Designing a minibinder for an Archaeoglobales metalloprotease

The target is a metalloprotease from an Archaeoglobales archaeon, possibly a single domain of it: MEVIIKKEIVEEILKVCKFELIYSGDEDKIVSGSVEEVCGLWIGETKEGKIIVEECKMAKNIAKSPFLFEISPYDLYNAYVDAQKRGKEVVGVFHSHPHGSPNPSPLDVKGIKETGLLWLIVGSELKVFSYDNKSNKIIELKIKVK

The starting minibinder is: QRKKTFEELKRELREAAASDAPDKVMRMLDLYPELMEAIAEGDEALIEELEDHLRELIREARDPEAKFALKVLLFQAIMAEVFGRERR

The two are predicted to dock like this:
């Protein structure tokens, strides 16, 4: 399974997260020291063993409640309907880990398994995960930015 | 007016999803914030019960529009649980 994402989408996510390059002391690794909280949806299509990410929709007001994904049910429903009218689908979600881990928490693992969506996590670096039904495991996917 | 209980709101969601009314999806979407408020004021474990109720309604739904809306609400509930609990 291959993930192809538009450069503009990656750039927008990094901008909203205020992803900052810092020297890590490791020449092969430049990572962010902190990120802002953000979450949202990826919209695109699946074809020929590839998932193509074409749009993102950022969630609003994500800090308002401990239990709310801060996009209204109307906005979320309309995002799904609008994607479907264009022959697209919601293919994934993204969110940040302000404490820095780019790996899924136990709750992220639950979400990946139950939605079957791509799961981008923005921490010290960007990683994308999915659920592999054959191995019954969470797997990390390679991203191709175009 | 008296606030509806979580159990009353679940029953209303089932009724809206099974309805032939042209505004059924609007009714279903309006119930979601009330359900989430009831969870926030009560026991946070009720989010898992809401997810289970939504899964049941998805299995029962015969109307494709209602089924689609229920899947969107289930997705939203899962995301609220994941993001909400990680913040605590």
């Amino acid at each position: 399974m291959e993930v192809i994402i538009k450069k503009e989408i990656v750039e927008e996510i990094l901008k909203v997260c205020k992803f900052e390059l810092i020297y890590s002391g490791d020449e092969d690794k430049i990572v962010s020291g902190s990120v802002e909280e953000v979450c949202g949806l990826w919209i695109g299509e699946t074809k020929e063993g590839k998932i193509i990410v074409e749009e993102c929709k950022m969630a609003k007001n994500i800090a308002k409640s401990p239990f709310l994904f801060e996009i209204s049910p109307y906005d979320l429903y309309n995002a799904y309907v609008d994607a479907q009218k264009r022959g697209k689908e919601v293919v994934g979600v993204f969110h940040s880990h302000p404490h820095g881990s780019p790996n899924p928490s136990p709750l992220d693992v639950k979400g990946i398994k139950e939605t079957g969506l791509l799961w981008l996590i923005v921490g010290s670096e960007l990683k994308v995960f999915s659920y592999d039904n054959k191995s019954n495991k969470i797997i990390e996917l390679k991203i191709k930015v175009k | 007016q008296r606030k509806k209980t979580f159990e009353e709101l679940k029953r209303e969601l089932r009724e809206a999803a099974a309805s032939d009314a042209p505004d059924k999806v609007m009714r279903m979407l309006d119930l979601y914030p009330e359900l989430m408020e009831a969870i926030a004021e009560g026991d946070e474990a009720l989010i898992e019960e809401l997810e289970d109720h939504l899964r049941e309604l998805i299995r029962e739904a015969r109307d494709p529009e209602a089924k689609f809306a229920l899947k969107v609400l289930l997705f939203q509930a899962i995301m609220a649980e994941v993001f909400g609990r990680e913040r605590r």

All structures and outcomes here are computed rather than measured, with each effect drawn from comparing predicted interfaces.

Would E44→R + F68→W tighten or loosen the binder's predicted grip? Loosen it, relative to the reference, our best design so far and initially the starting sequence. In binder helix 3, R44 gives up glutamate's contact with target F67. In helix 4, W68 keeps target Y77 and Y80 but trades V81 for Q84. Either substitution could be responsible.

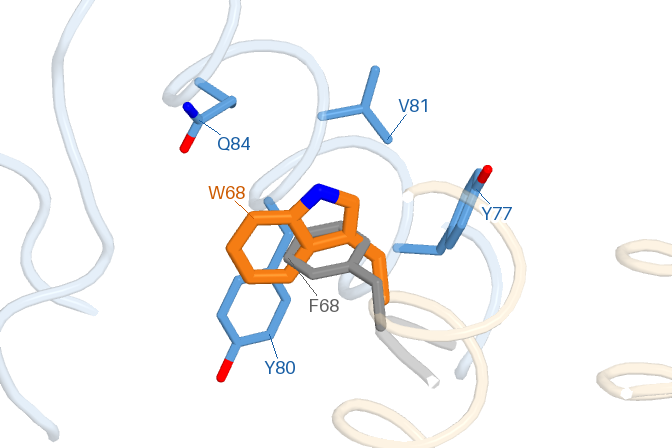
F68→W beside target Y77, Y80, V81 and Q84, with the old side chain gray, the new one orange and target residues blue. Throughout, dashed lines are the polar contacts of just the one model drawn; some don't hold up in repeat predictions, and the text doesn't count them.

Could D30→A + Q76→R boost affinity? No, predicted binding falls sharply, and no reliable pose emerges. In the reference, D30 in binder helix 2 hydrogen-bonds to target Y74, while Q76 in helix 4 bonds to the target's I71 backbone and rests against P73 and L76. Alanine cannot make the first bond, and arginine may be too long for the second site.

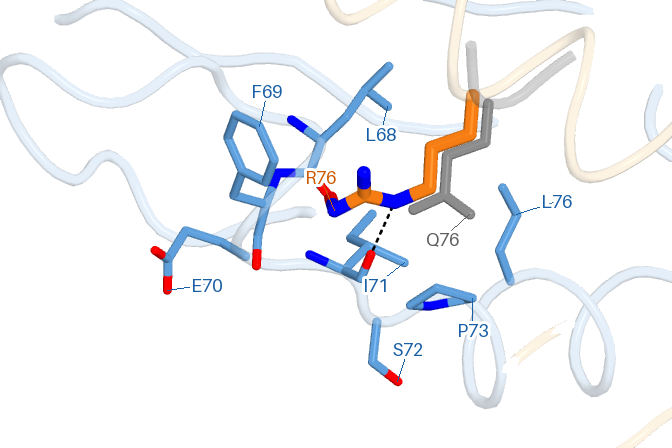
Q76→R near target I71, S72, P73 and L76.

Does the V82→D + R88→Y variant hold on as well as the reference? No, it is predicted to hold less well. The binder shifts, its terminal Y88 reaching target F67 while helix 2 loses contacts with target P73 and Y74. In helix 4, D82 still meets target L107, but a carboxylate is probably a poorer partner for leucine than valine is.

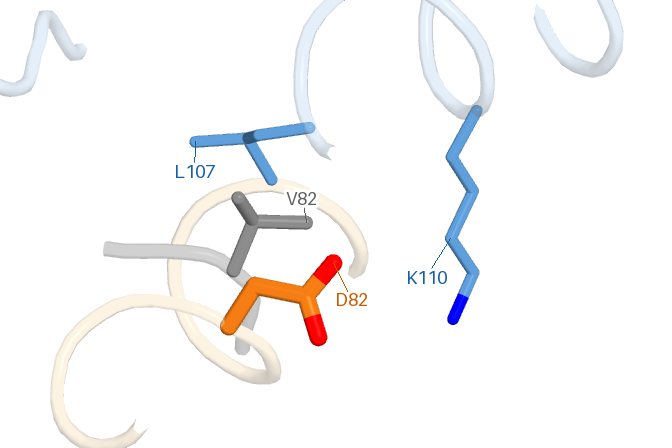
V82→D near target L107 and K110, with the old binder laid onto the new pose.

Is the D30→A + F83→M variant predicted to bind more strongly? No, it appears weaker. Binder A30 loses the hydrogen bond to target Y74. In helix 4, F83 lies against target C39, F69 and H95, whereas methionine leaves that pocket for E37. Since a pose survives here with A30, Q76→R looks the likelier cause of the earlier collapse.

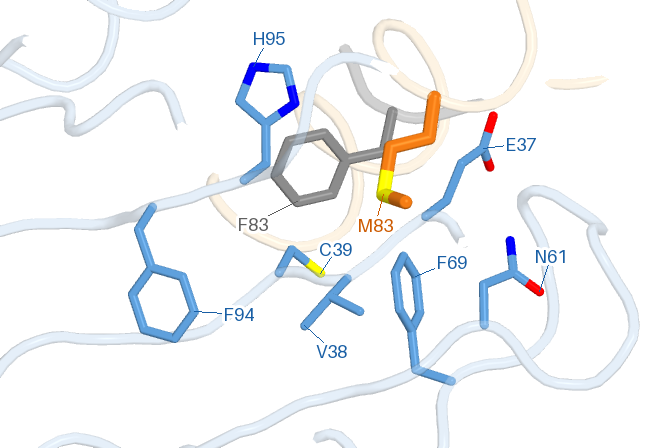
F83→M among target E37, C39, F69 and H95.

Does E81→D + R85→T make a better or a worse binder? A worse one, by prediction. Both substitutions shorten side chains in binder helix 4. D81 loses glutamate's salt bridge to target K110, and T85 loses arginine's contact with target L107, which suggests that reach matters here.

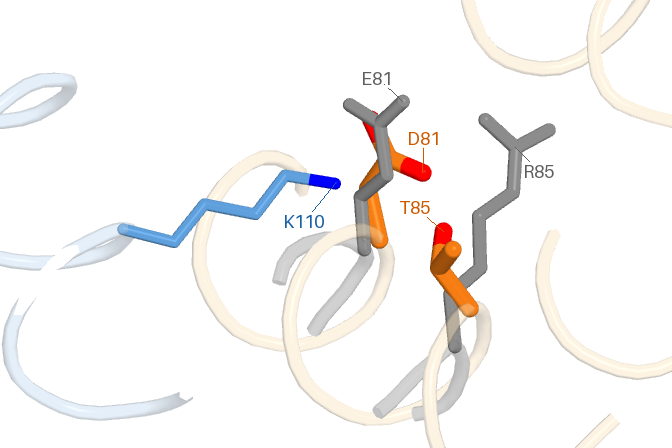
E81→D + R85→T near target K110, with the old binder laid onto the new pose.

Would L29→R + R87→S tighten or loosen the grip? Loosen it considerably, the prediction says. R29 in binder helix 2 still lies against target Y74 and Y77, but puts a charge where leucine offered a hydrophobic surface. At the end of helix 4, S87 drops the salt bridge to target E37, and binder E86 now sits near that same acid. Both changes could contribute.

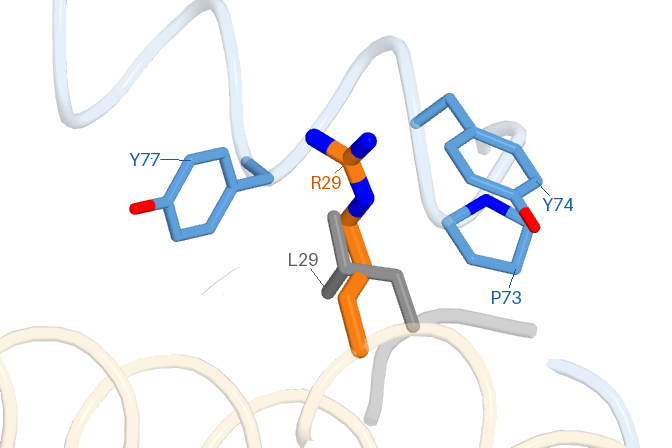
L29→R beside target P73, Y74 and Y77.

Could Y32→L + E65→K raise affinity? No, it likely reduces binding in the modelled complex. L32 in binder helix 2 meets target P73 as tyrosine does, and position 65 in helix 4 only grazes target Y77 with either charge. These contacts explain little, though elsewhere binder P33 leaves target P73, and contacts with target F67 rearrange.

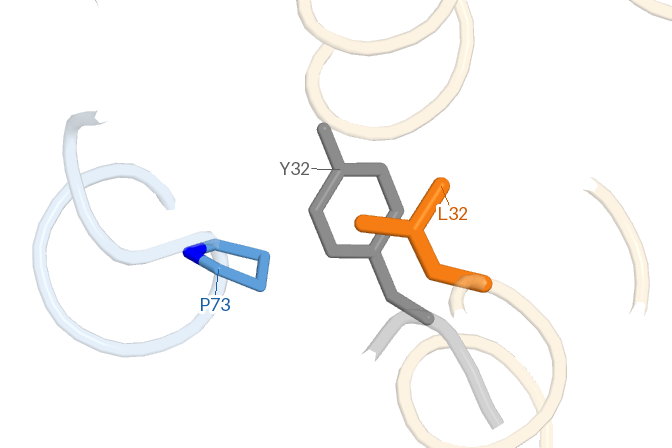
Y32→L next to target P73.

Does the A40→S + E86→K variant hold on as well as the reference? Yes, about as well in the prediction. In binder helix 4, E86 hydrogen-bonds to target S105 but sits near the like charge of D108. Lysine instead forms a salt bridge with D108 and bonds to target H95. Binder R87 loses its bridge to target E37, perhaps cancelling the benefit, while S40 in helix 2 gives up only a faint touch on target F67.

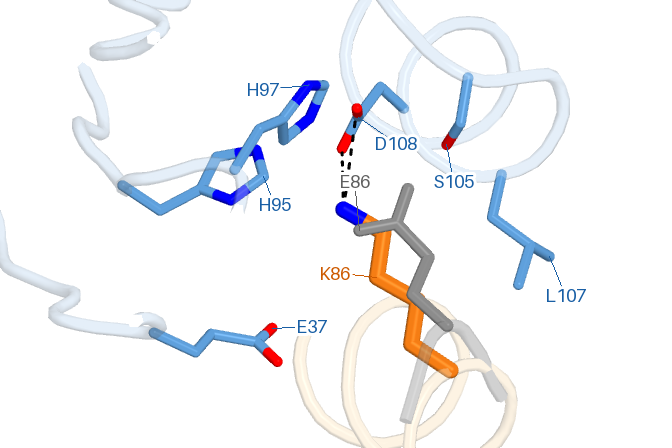
E86→K among target E37, H95, S105, L107 and D108.

Is the F75→V + E86→Q variant predicted to bind more strongly? Yes, much more strongly, and it becomes the reference. Neutral Q86 removes the repulsion with target D108 and hydrogen-bonds to H97, S105 and D108. Midway along helix 4, F75 touches target L41, L76, Y80, V93, T115 and L117, while valine retains only T115. The smaller residue may let the helix settle better, as binder I78 gains target E114 and binder F83 gains target W119.

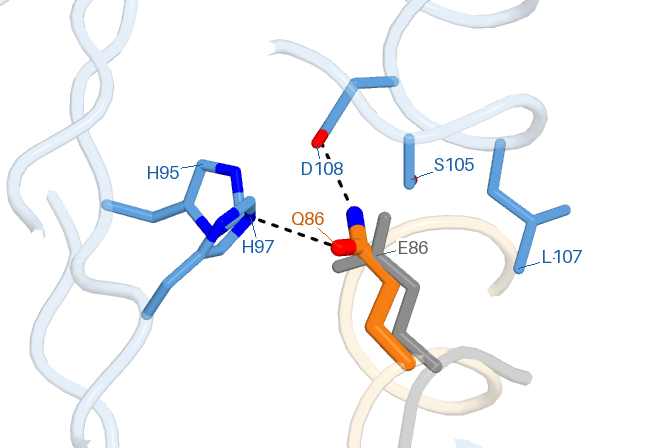
E86→Q among target H95, H97, S105, L107 and D108.

Does H53→F + Q86→E make a better or a worse binder? Neither, as predicted binding stays comparable. Position 53 in binder helix 3 has no lasting target contact with either residue. Restoring E86 sacrifices the bonds to target H97 and D108 and brings back the like-charge pairing. This hints that F75→V supplied much of the previous gain, unless F53 compensates indirectly. The reference keeps Q86.

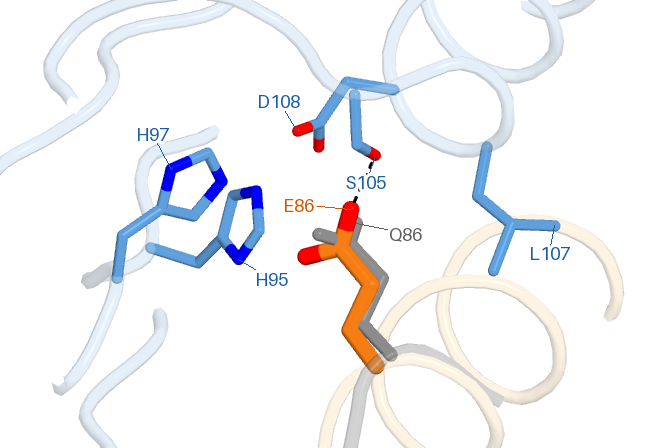
Q86→E near target H97, S105, L107 and D108.

Would A40→V + F68→L tighten or loosen the grip? Likely neither, going by the prediction, so the reference stands. V40 in binder helix 2 picks up target P66. Binder L68 loses target Q84 but still covers Y77 and Y80, suggesting that a sizeable aliphatic side chain can stand in for the ring.

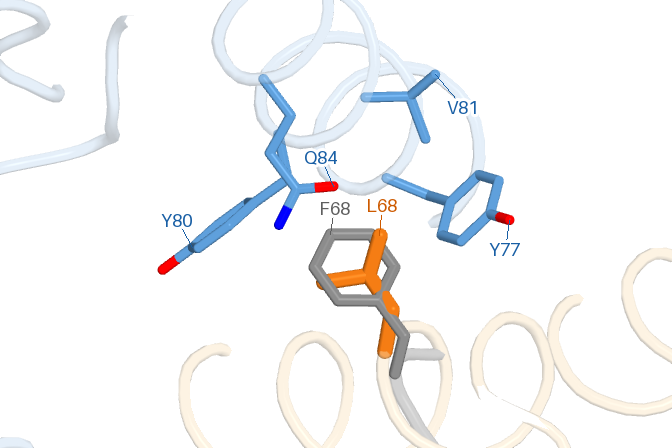
F68→L against target Y77, Y80, V81 and Q84.

Could E65→I + F68→A boost affinity? No, predicted binding drops steeply. Although binder I65 gains contact with target Y77 and Q84, A68 keeps only Y80 of phenylalanine's partners. The salt bridge from binder E51 to target K110 also disappears. Alanine probably leaves too much of the tyrosine surface uncovered, though its effect is not isolated.

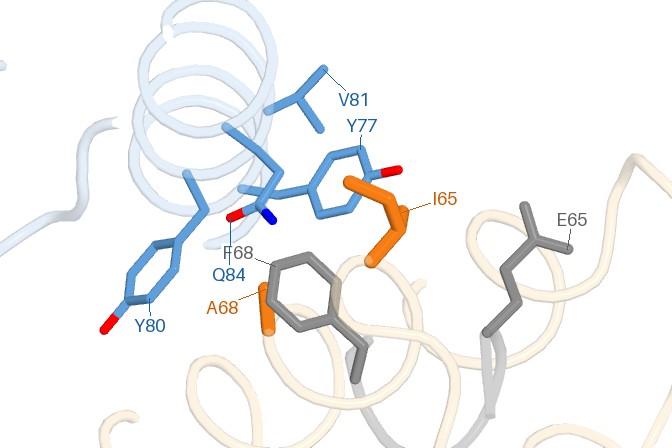
F68→A + E65→I beside target Y77, Y80, V81 and Q84.

Does the I39→V + F68→V variant hold on as well as the reference? No, its predicted hold is weaker. Position 39 in binder helix 2 stays clear of the target. V68 meets target Y77 and Y80, as leucine did, but may be too short to cover them as well. Farther along helix 4, F83 loses target W119 and Q86 loses its bond to target H97.

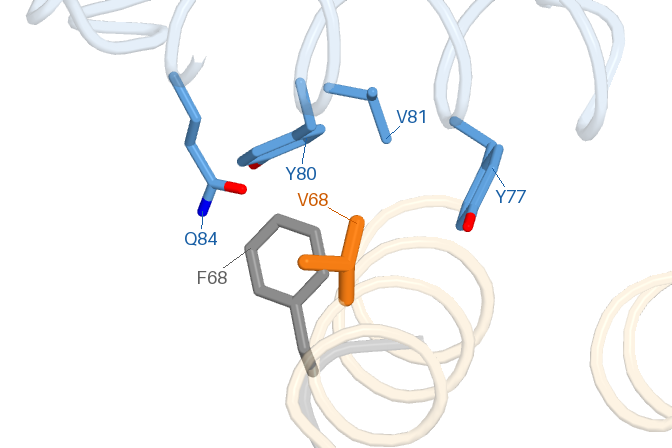
F68→V against target Y77, Y80, V81 and Q84.

Is the V72→I + F83→Y variant predicted to bind more strongly? No, it appears to bind more weakly. Both helix 4 positions keep their target partners: L76, Y77 and Y80 for I72, and C39, F69, H95 and W119 for Y83. Those contacts don't explain the decline, though an added methyl or hydroxyl might crowd a snug site.

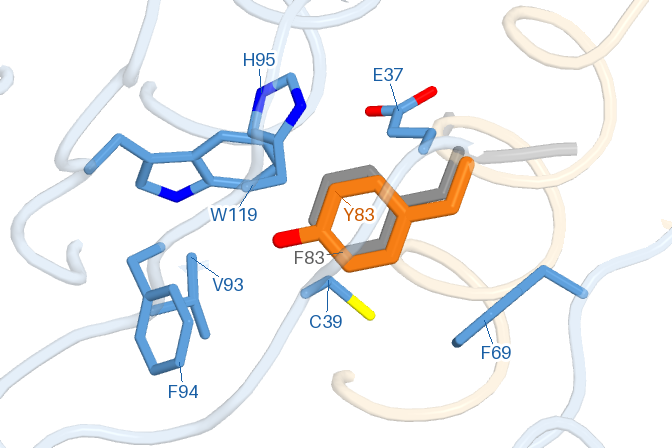
F83→Y among target C39, F69, H95 and W119.

Does Q76→H + R88→F make a better or a worse binder? A better one, by prediction, and it becomes the reference. Binder H76 preserves glutamine's hydrogen bond to the target's I71 backbone and its contacts with P73 and L76. Neither arginine nor phenylalanine at the binder's last position engages the target steadily. The stiffer histidine might help, but the contacts leave the gain unexplained.

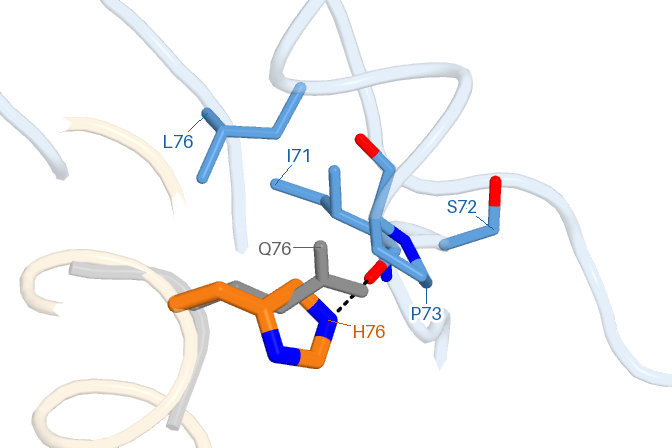
Q76→H beside target I71, S72, P73 and L76.

Would P33→R + H76→Q tighten or loosen the grip? Neither, in the prediction, and the reference stays. In binder helix 2, R33 trades proline's contact with target P73 for a hydrogen bond to Y74. Binder Q76 keeps the backbone bond and adds contact with target F69. Either glutamine serves about as well as histidine, or R33 offsets its cost.

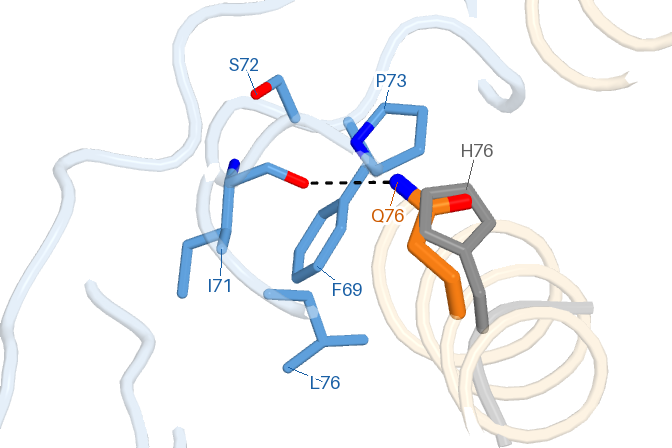
H76→Q among target F69, I71, S72, P73 and L76.

The best design overall carries F75→V + Q76→H + E86→Q + R88→F. It has a confidently modelled interface and is predicted to bind far better than the start: QRKKTFEELKRELREAAASDAPDKVMRMLDLYPELMEAIAEGDEALIEELEDHLRELIREARDPEAKFALKVLLVHAIMAEVFGRQRF

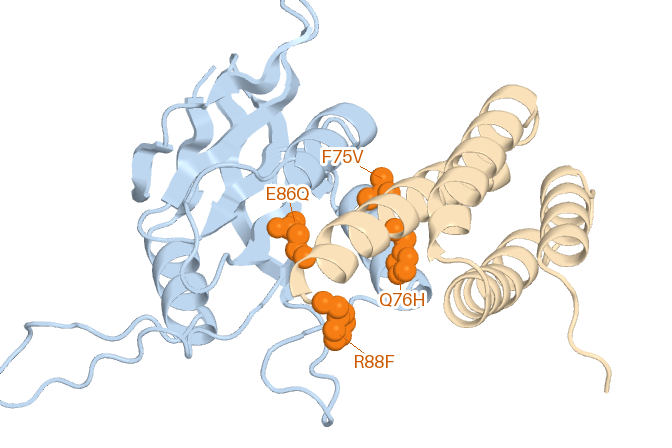
The final complex, with the target pale blue, the binder pale orange and side chains that differ from the start as orange spheres.

The predictions favor a binder whose helix 4 carries most of the interface, supported by helix 2. Because substitutions came in pairs, the preferences at single positions are inferences. The target's helical patch of P73, Y74, L76, Y77 and Y80 appears to want hydrophobic cover from binder V25, M26, L29, Y32 and V72, with phenylalanine or leucine at 68 and valine rather than phenylalanine at 75. Farther along, binder V82 suits target L107, and binder F83 suits the pocket around target C39, H95 and W119.

The favored polar contacts are binder D30 to target Y74, and histidine or glutamine at 76 to the target's I71 backbone. Long charged side chains pair binder E51 and E81 with target K110, and binder R55 with target E114, while binder R85 and R87 reach target L107 and E37. Glutamine at 86 fits target H97, S105 and D108, though glutamate and lysine appear tolerated.

The modelled results argue against charge at binder positions 29 and 82, arginine at 76, and shorter side chains at 81, 85 and 87. They also discourage alanine, valine or tryptophan at 68, and methionine or tyrosine at 83. More contact is not always favored, since the largest predicted gain comes in a design that trims the many contacts of binder F75 down to those of a small valine.